# Mutating a minibinder against an antibiotic biosynthesis monooxygenase

The target is an antibiotic biosynthesis monooxygenase from the Bacteroidota/Chlorobiota group.

Target sequence: MLTRIVKMTFKEDKLEDFRRIFERSIDKIRSFEGCTYVELSRDTHRKNVYFTYSKWTSEEMLNAYRNSKMFRSTWSEVKKLFAEPPEAHSLYTVHSSEEKVKV

Starting binder sequence: QSVLSARVREKLRWLFAFVQMFPPPSAAVEEADNEVERAFIREYARRVEARGNLSEREQREVLLEVGEEFADELEELLQ

Computed backbone of the complex, before any changes:
């Protein structure tokens, strides 16, 4: 089980462009073999800083996605929108605890 | 003996982030925007992949080595 985190900092006048691209992409990413979760989050203060958080069953499947035509196509559009170089990390969980859930 | 210019160092930050999106680095070659970038990424990828199992620090060292060798081309690109 891997967690993938990608920090993206966008040009402020390109945020709507990014939002539209991601809205088209999120379900496709989630449907990719090995993907079990996808979330887009924004920094609470820096409105142009976004993080994707995704979970994958293996590094092999994550890397298959990263080499897919879908990823390359999305990347070719998104890379034009960045204000700063993106940062990406693939992570193994070292420790976790249950979050109390109100049901 | 050269100290890379600030704009070349910034370009190298972008190139490093770009190649890190694709495994292995050679997969990024086809997605580059111009021939200077393709040549740079190709040589960088050749060195990193030939050695295998490089740490991020070692990968950044290779980036700077290739960056110094491509400095003139990168400066021309950035004009």
């Amino acid at each position: 089980m891997l967690t993938r985190i990608v920090k993206m900092t966008f040009k402020e006048d390109k945020l709507e462009d990014f939002r539209r691209i991601f809205e088209r992409s999120i379900d496709k990413i989630r449907s990719f073999e090995g993907c079990t979760y996808v979330e887009l989050s924004r920094d609470t203060h820096r409105k142009n800083v976004y993080f994707t958080y995704s979970k994958w069953t293996s590094e092999e499947m994550l890397n298959a996605y990263r080499n897919s035509k879908m990823f390359r196509s999305t990347w070719s559009e998104v890379k034009k929108l960045f204000a700063e170089p993106p940062e990406a990390h693939s992570l193994y969980t070292v420790h976790s605890s249950e979050e109390k859930v109100k049901v | 003996q050269s100290v890379l210019s600030a704009r070349v160092r910034e370009k190298l930050r972008w190139l490093f982030a770009f190649v890190q999106m694709f495994p292995p680095p050679s997969a990024a070659v086809e997605e580059a925007d111009n021939e200077v970038e393709r040549a740079f990424i190709r040589e960088y990828a050749r060195r990193v992949e030939a050695r295998g199992n490089l740490s991020e620090r070692e990968q950044r060292e290779v980036l700077l080595e290739v960056g110094e060798e491509f400095a003139d081309e990168l400066e021309e690109l950035l004009q």

None of these binders has been made or tested; every structure and binding effect is a computed prediction.

## Around the target's Phe71, Arg72 and Trp75

Glu31, in the binder's second helix, lies against the target's Arg72, forms a salt bridge with it and makes a backbone hydrogen bond to the target's Lys79. Would a Glu31Lys variant beat the starting design, our first reference? Probably not; it is predicted to fall far short. The lysine still touches Arg72, but an attraction has become a meeting of positive charges, which likely explains the drop. The binder's Ala27 also loses its backbone hydrogen bond to Arg72.

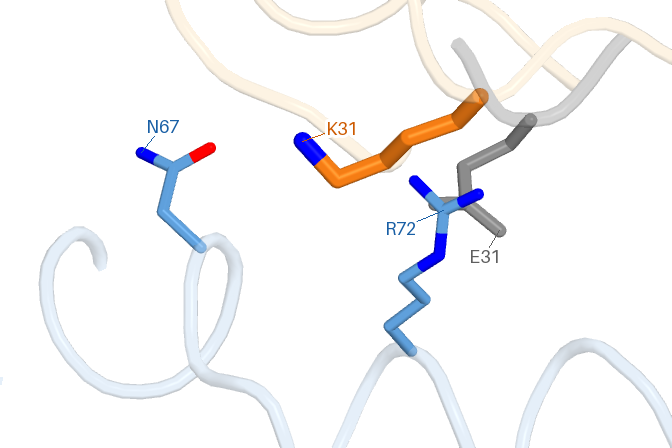
Glu31Lys near the target's Asn67 and Arg72, with the old side chain gray, the new one orange and target residues blue. Only one of the repeated predictions is pictured each time, with dashes for its possible hydrogen bonds; the text counts only contacts that most of the models share.

Met21, in the binder's first helix, rests on the target's Phe71 and Trp75 and makes a backbone hydrogen bond to Arg66. Can you tell whether Met21Gln improves affinity? No, predicted affinity drops. Glutamine reaches both rings, but the bond to Arg66 goes, as does the binder's Ala27 bond to Arg72. A polar amide probably suits this aromatic surface less well than methionine's greasy chain.

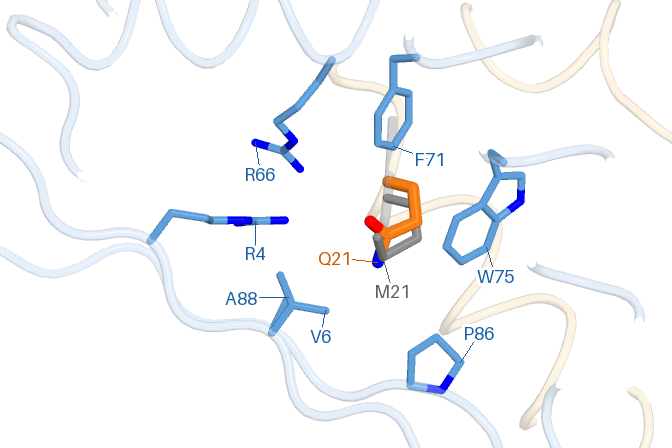
Met21Gln among target residues including Arg66, Phe71 and Trp75.

The binder's Phe22, in the loop that follows, nestles against the target's Phe71, Arg72 and Trp75. Is binding lost with Phe22Tyr? Yes, it declines in the model. Tyrosine keeps Arg72 and Trp75 but leaves Phe71, and the binder's Ala27 bond to Arg72 disappears. Even one added hydroxyl seems to disturb the ring's fit.

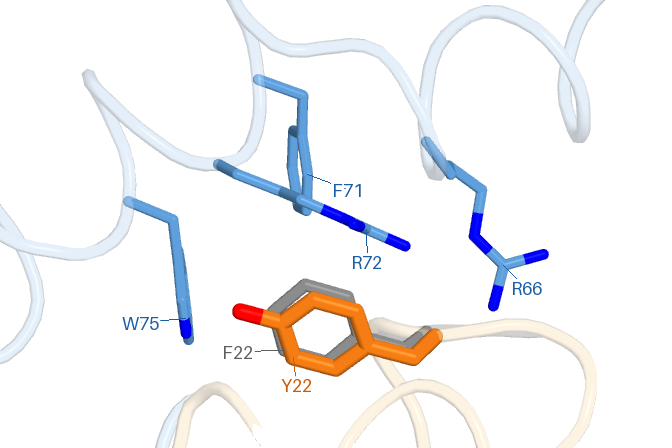
Phe22Tyr beside the target's Arg66, Phe71, Arg72 and Trp75.

Suppose Met21Asn were built, putting a short amide where the binder's methionine covers the target's Phe71 and Trp75. Would it outdo the reference? Probably not; its predicted binding is far weaker. The complex cannot be modelled reliably, so the new contacts are unknown. Asparagine may fare so poorly because it shares glutamine's polarity and lacks its reach.

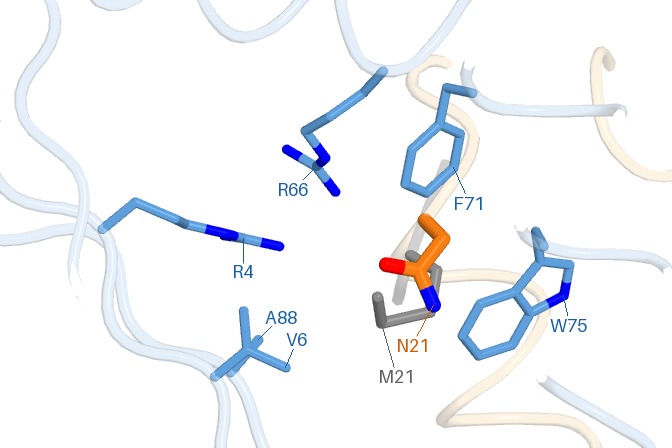
Met21Asn with nearby target residues, including Val6, Phe71 and Trp75.

Ala27, in the binder's second helix, holds the target's Arg72 through a backbone hydrogen bond. Does Ala27Leu raise affinity? No, the computed affinity falls. Leucine touches the target's Asn67, but the bond to Arg72 is gone, and the new packing apparently cannot repay that loss.

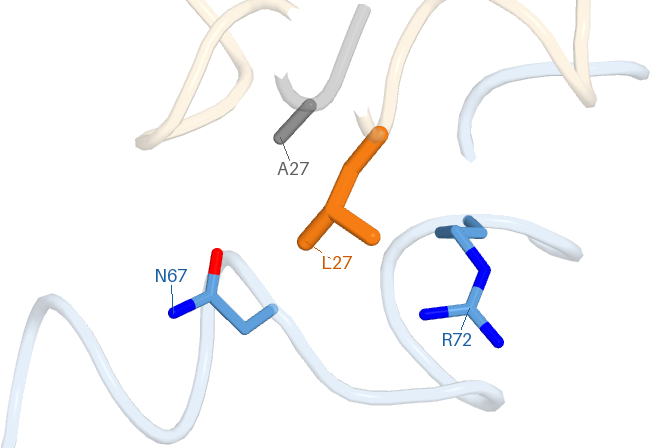
Ala27Leu near the target's Asn67 and Arg72.

## The target's Arg66 and the binder's loop

Gln20, in the binder's first helix, makes a backbone hydrogen bond to the target's Arg66. Does Gln20Asn cost any binding? No, binding is predicted to be preserved, and the reference stays. Asparagine makes the same bond, which presumably does not depend on the side chain's length.

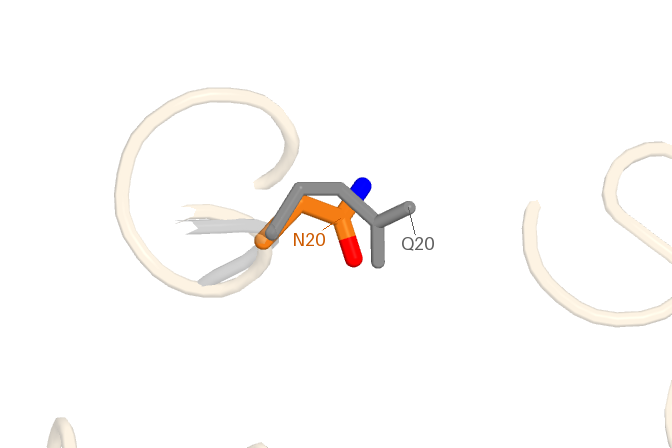
Gln20Asn, with no target residue close enough to be drawn.

Phe22Asn removes the binder's ring from among the target's Phe71, Arg72 and Trp75. Would this variant bind better than the reference? Probably not; it is expected to trail by a wide margin. No trustworthy binding arrangement emerges, so contacts cannot explain the result, though a small polar group is plausibly a poor substitute for a broad hydrophobic face.

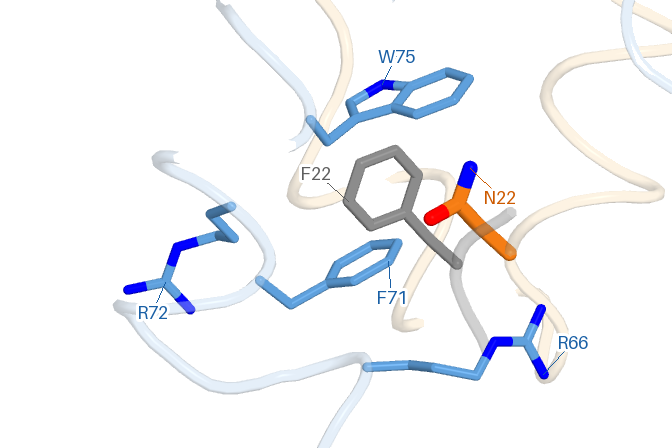
Phe22Asn with the target's Arg66, Phe71, Arg72 and Trp75.

Phe22Thr puts a short, branched side chain in place of that same ring on the target's Phe71, Arg72 and Trp75. Would you expect affinity to improve? No, it drops in the prediction. Threonine only grazes those residues, along with Arg66 and Asn67, and is probably too small to fill the space. The binder's Glu31 switches its salt bridge from Arg72 to Lys79, and Ala27 loses its bond to Arg72.

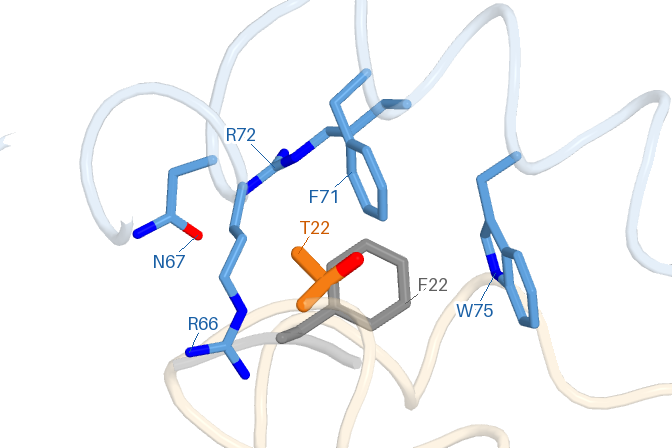
Phe22Thr near the target's Arg66, Asn67, Phe71, Arg72 and Trp75.

Phe22Glu brings a negative charge to the ring's place beside the target's Phe71, Arg72 and Trp75. Does binding suffer? Yes, modelled binding declines. Glutamate packs against Trp75, hydrogen-bonds to it and pairs with Lys79, as the binder's Glu31 now does too. However, the binder's Met21 trades Phe71 for Val6, and its Pro23 loses contact with Asn63 and a backbone hydrogen bond to Asn67. The polar gains seem not to cover the lost ring and the shifts around it.

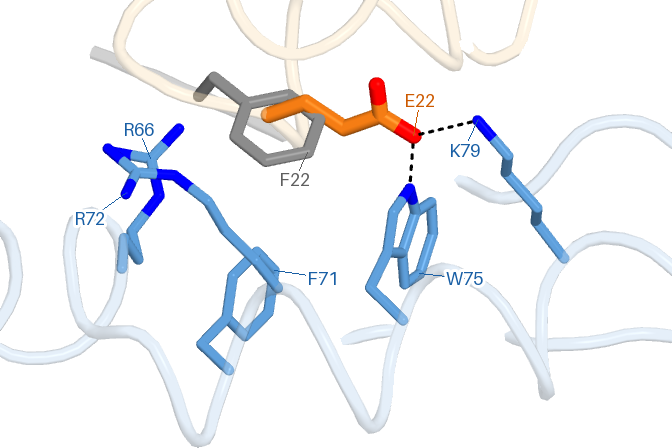
Phe22Glu beside target residues including Phe71, Trp75 and Lys79.

## Along the target's Arg72, Trp75 and Lys79

The binder's Glu31 links the target's Arg72, by a salt bridge, with Lys79, by a backbone hydrogen bond. If Glu31Pro were made, would it surpass the reference? Probably not; the prediction puts it behind. Proline makes neither link and merely brushes Trp75 and Lys79. Losing the charge is a likely cause, and proline may also strain the helix.

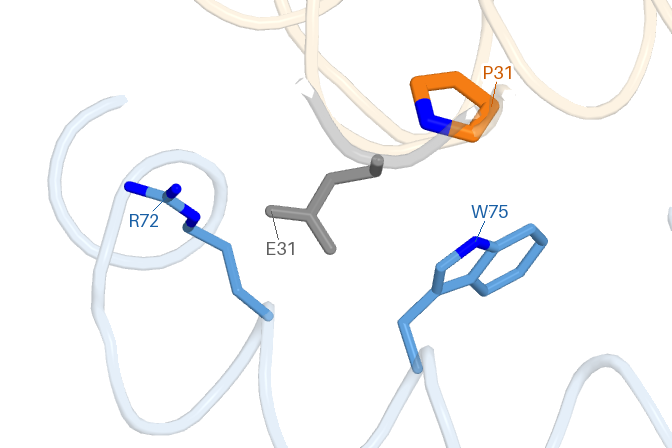
Glu31Pro near the target's Arg72 and Trp75.

Phe22Gln offers a longer neutral amide where the binder's ring meets the target's Phe71, Arg72 and Trp75. Is affinity any higher? No, it is computed to be lower. Glutamine only skims Arg66, Phe71 and Arg72. The binder's Glu31 again swaps Arg72 for Lys79, while Ala27 loses its bond to Arg72 and Asp33 its salt bridge to Lys79. The phenyl ring appears to help hold these neighbors in position.

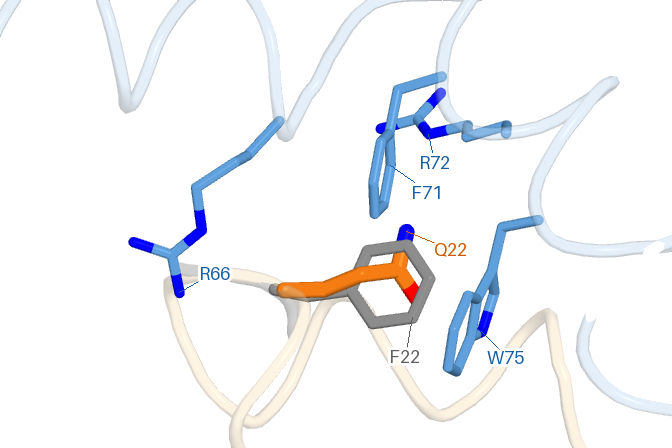
Phe22Gln with the target's Arg66, Phe71, Arg72 and Trp75.

Asp33, in a loop past the binder's second helix, forms a salt bridge with the target's Lys79. Is binding lost with Asp33Pro? Yes, predicted binding weakens. Proline finds no lasting contact, and the binder's Glu31 loses its backbone hydrogen bond to Lys79. Both the charge and the local backbone shape may matter for holding this lysine.

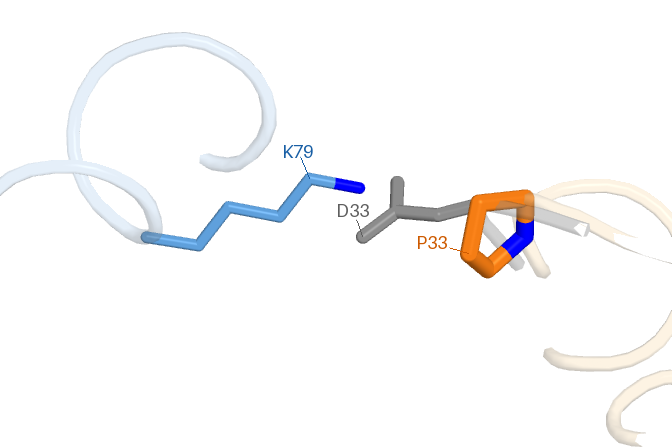
Asp33Pro near the target's Lys79.

Ala27Ile adds branched bulk where the binder makes its backbone hydrogen bond to the target's Arg72. Would this variant come out ahead? Probably not; it is expected to bind less well. Isoleucine leans on Arg72, but the bond is lost, as with leucine. Branched hydrophobic groups may push the backbone out of position.

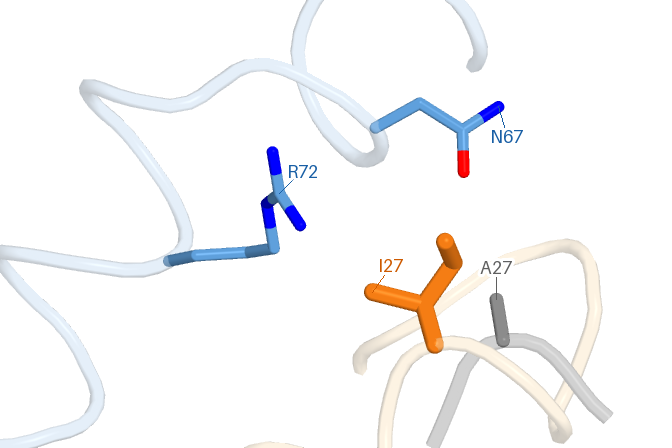
Ala27Ile beside the target's Asn67 and Arg72.

Ala27Lys places a long, positive side chain at that same backbone link to the target's Arg72. Does affinity improve? No, it holds about steady in the model, and the reference is unchanged. The hydrogen bond survives, perhaps because flexible, unbranched lysine can turn its charge away. At this position, keeping the bond seems to matter more than being small.

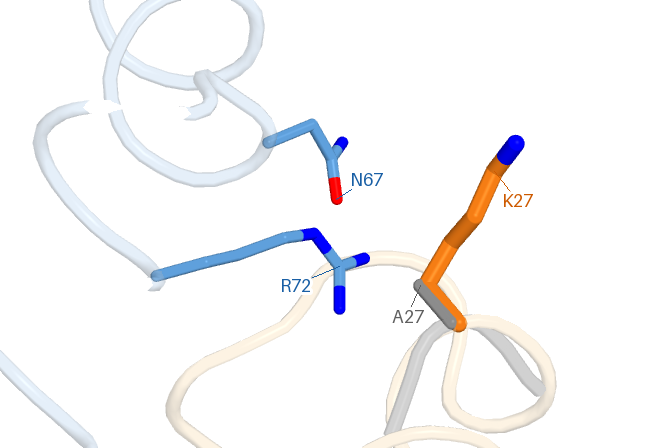
Ala27Lys beside the target's Asn67 and Arg72.

Phe18, in the binder's first helix, lies against the target's Trp75. Does Phe18Glu sacrifice binding? No, binding is predicted to strengthen, and this variant becomes the reference. Glutamate still packs on Trp75, and it adds a hydrogen bond to that residue and a salt bridge to Lys79. These are the same interactions glutamate makes from position 22, but here they probably pay off because Phe22 remains in place and the ring given up touched only Trp75.

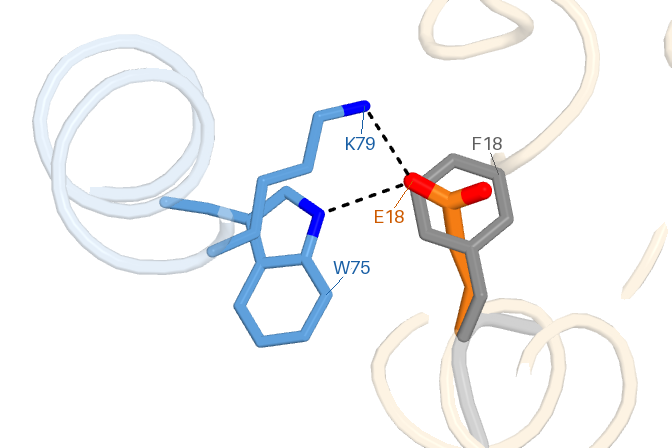
Phe18Glu with the target's Trp75 and Lys79.

In this reference, the binder's Glu31 pairs with the target's Arg72, touches Trp75 and makes its backbone hydrogen bond to Lys79. Would adding Glu31Tyr give a better binder? Probably not; it falls short in the prediction. Tyrosine rests on Arg72 and Trp75 but makes neither polar link. The binder's Met21 gains contact with Pro86, while its Phe22 and Ala27 both let go of Arg72. Together with lysine and proline, this suggests that position 31 needs its negative charge.

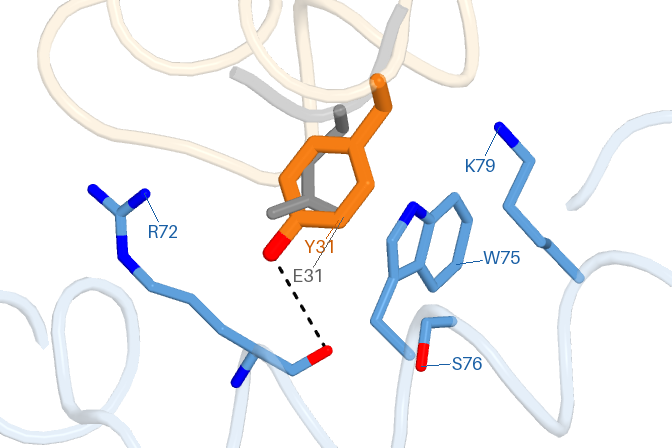
Glu31Tyr near the target's Arg72, Trp75, Ser76 and Lys79.

## The prolines of the binder's loop

The binder's Pro24 has no persistent contact with the target. Can you tell whether Pro24Ser improves affinity? Yes, predicted affinity rises, and the mutation joins Phe18Glu in the reference. Serine has no stable contact either, but its neighbors shift. The binder's Met21 reaches the target's Val6, Phe22 gains a backbone hydrogen bond to Arg66, and Glu30 settles against Arg72, while Pro23 gives up its backbone bond to Asn67. The benefit is probably indirect, with a less rigid loop seating the surrounding residues better.

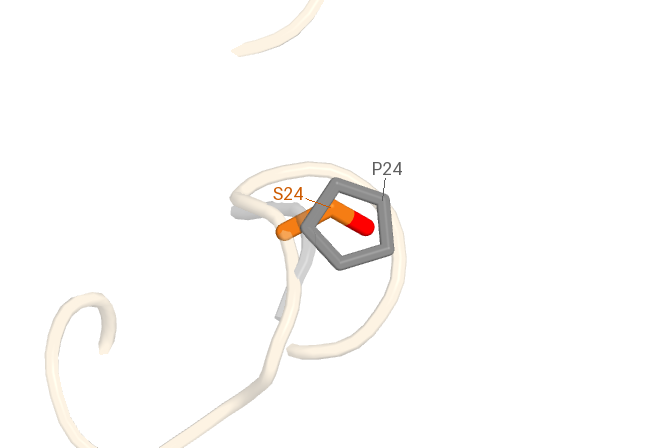
Pro24Ser, with no target residue near enough to be shown.

Next door, the binder's Pro23 sits against the target's Asn63, Arg66 and Asn67. Is binding lost with Pro23Gly? Yes, computed binding declines. Glycine makes a backbone hydrogen bond to Asn67 but loses the packing. The binder's Met21 picks up Pro86, and its Glu31 touches Trp75 and hydrogen-bonds to Ser76, yet these gains evidently fall short. Unlike Pro24, this proline supplies contact surface, and glycine may also leave the loop too floppy.

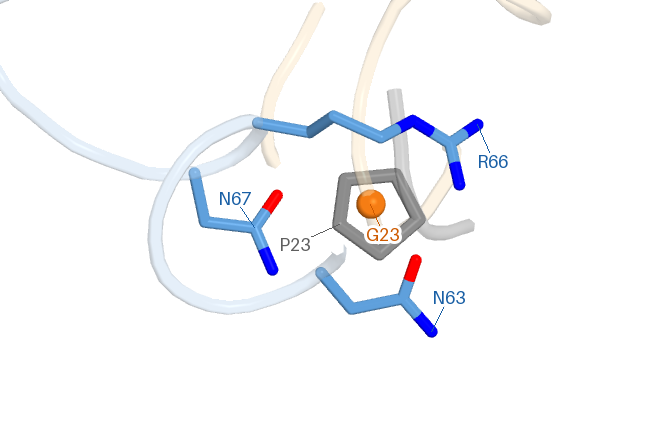
Pro23Gly near the target's Asn63, Arg66 and Asn67.

## What this target wants

The best design carries Phe18Glu and Pro24Ser. Its interface is modelled with confidence, and it is predicted to bind far better than the starting design.

Final binder sequence: QSVLSARVREKLRWLFAEVQMFPSPSAAVEEADNEVERAFIREYARRVEARGNLSEREQREVLLEVGEEFADELEELLQ

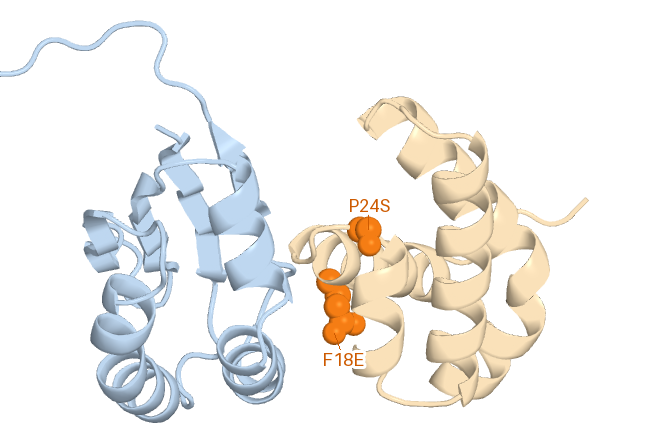
The final complex, with the target pale blue, the binder pale orange and the side chains that differ from the start as orange spheres.

The predictions favor a hydrophobic center on the target's Phe71 and Trp75, with a long nonpolar methionine at binder position 21 and a plain phenyl ring at 22. Beside them, they favor proline at 23, against the target's Asn63, Arg66 and Asn67, and serine over proline at 24.

Around that center, they favor acidic binder residues: Glu18 for the target's Trp75 and Lys79, Glu31 for Arg72, and Asp33 for Lys79. The binder's Glu30 also pairs with Arg72 in the final model, and its Arg13, Trp14 and Ala17 cover the target's loop from Phe82 to Pro86, though none of these is varied here.

Binder positions 20 and 27 tolerate some change, provided their backbone hydrogen bonds to the target's Arg66 and Arg72 survive. The predictions argue against polar replacements at 21 or 22, glycine at 23, branched hydrophobic side chains at 27, and giving up the acid at 31 or 33, above all for a positive charge at 31, facing Arg72.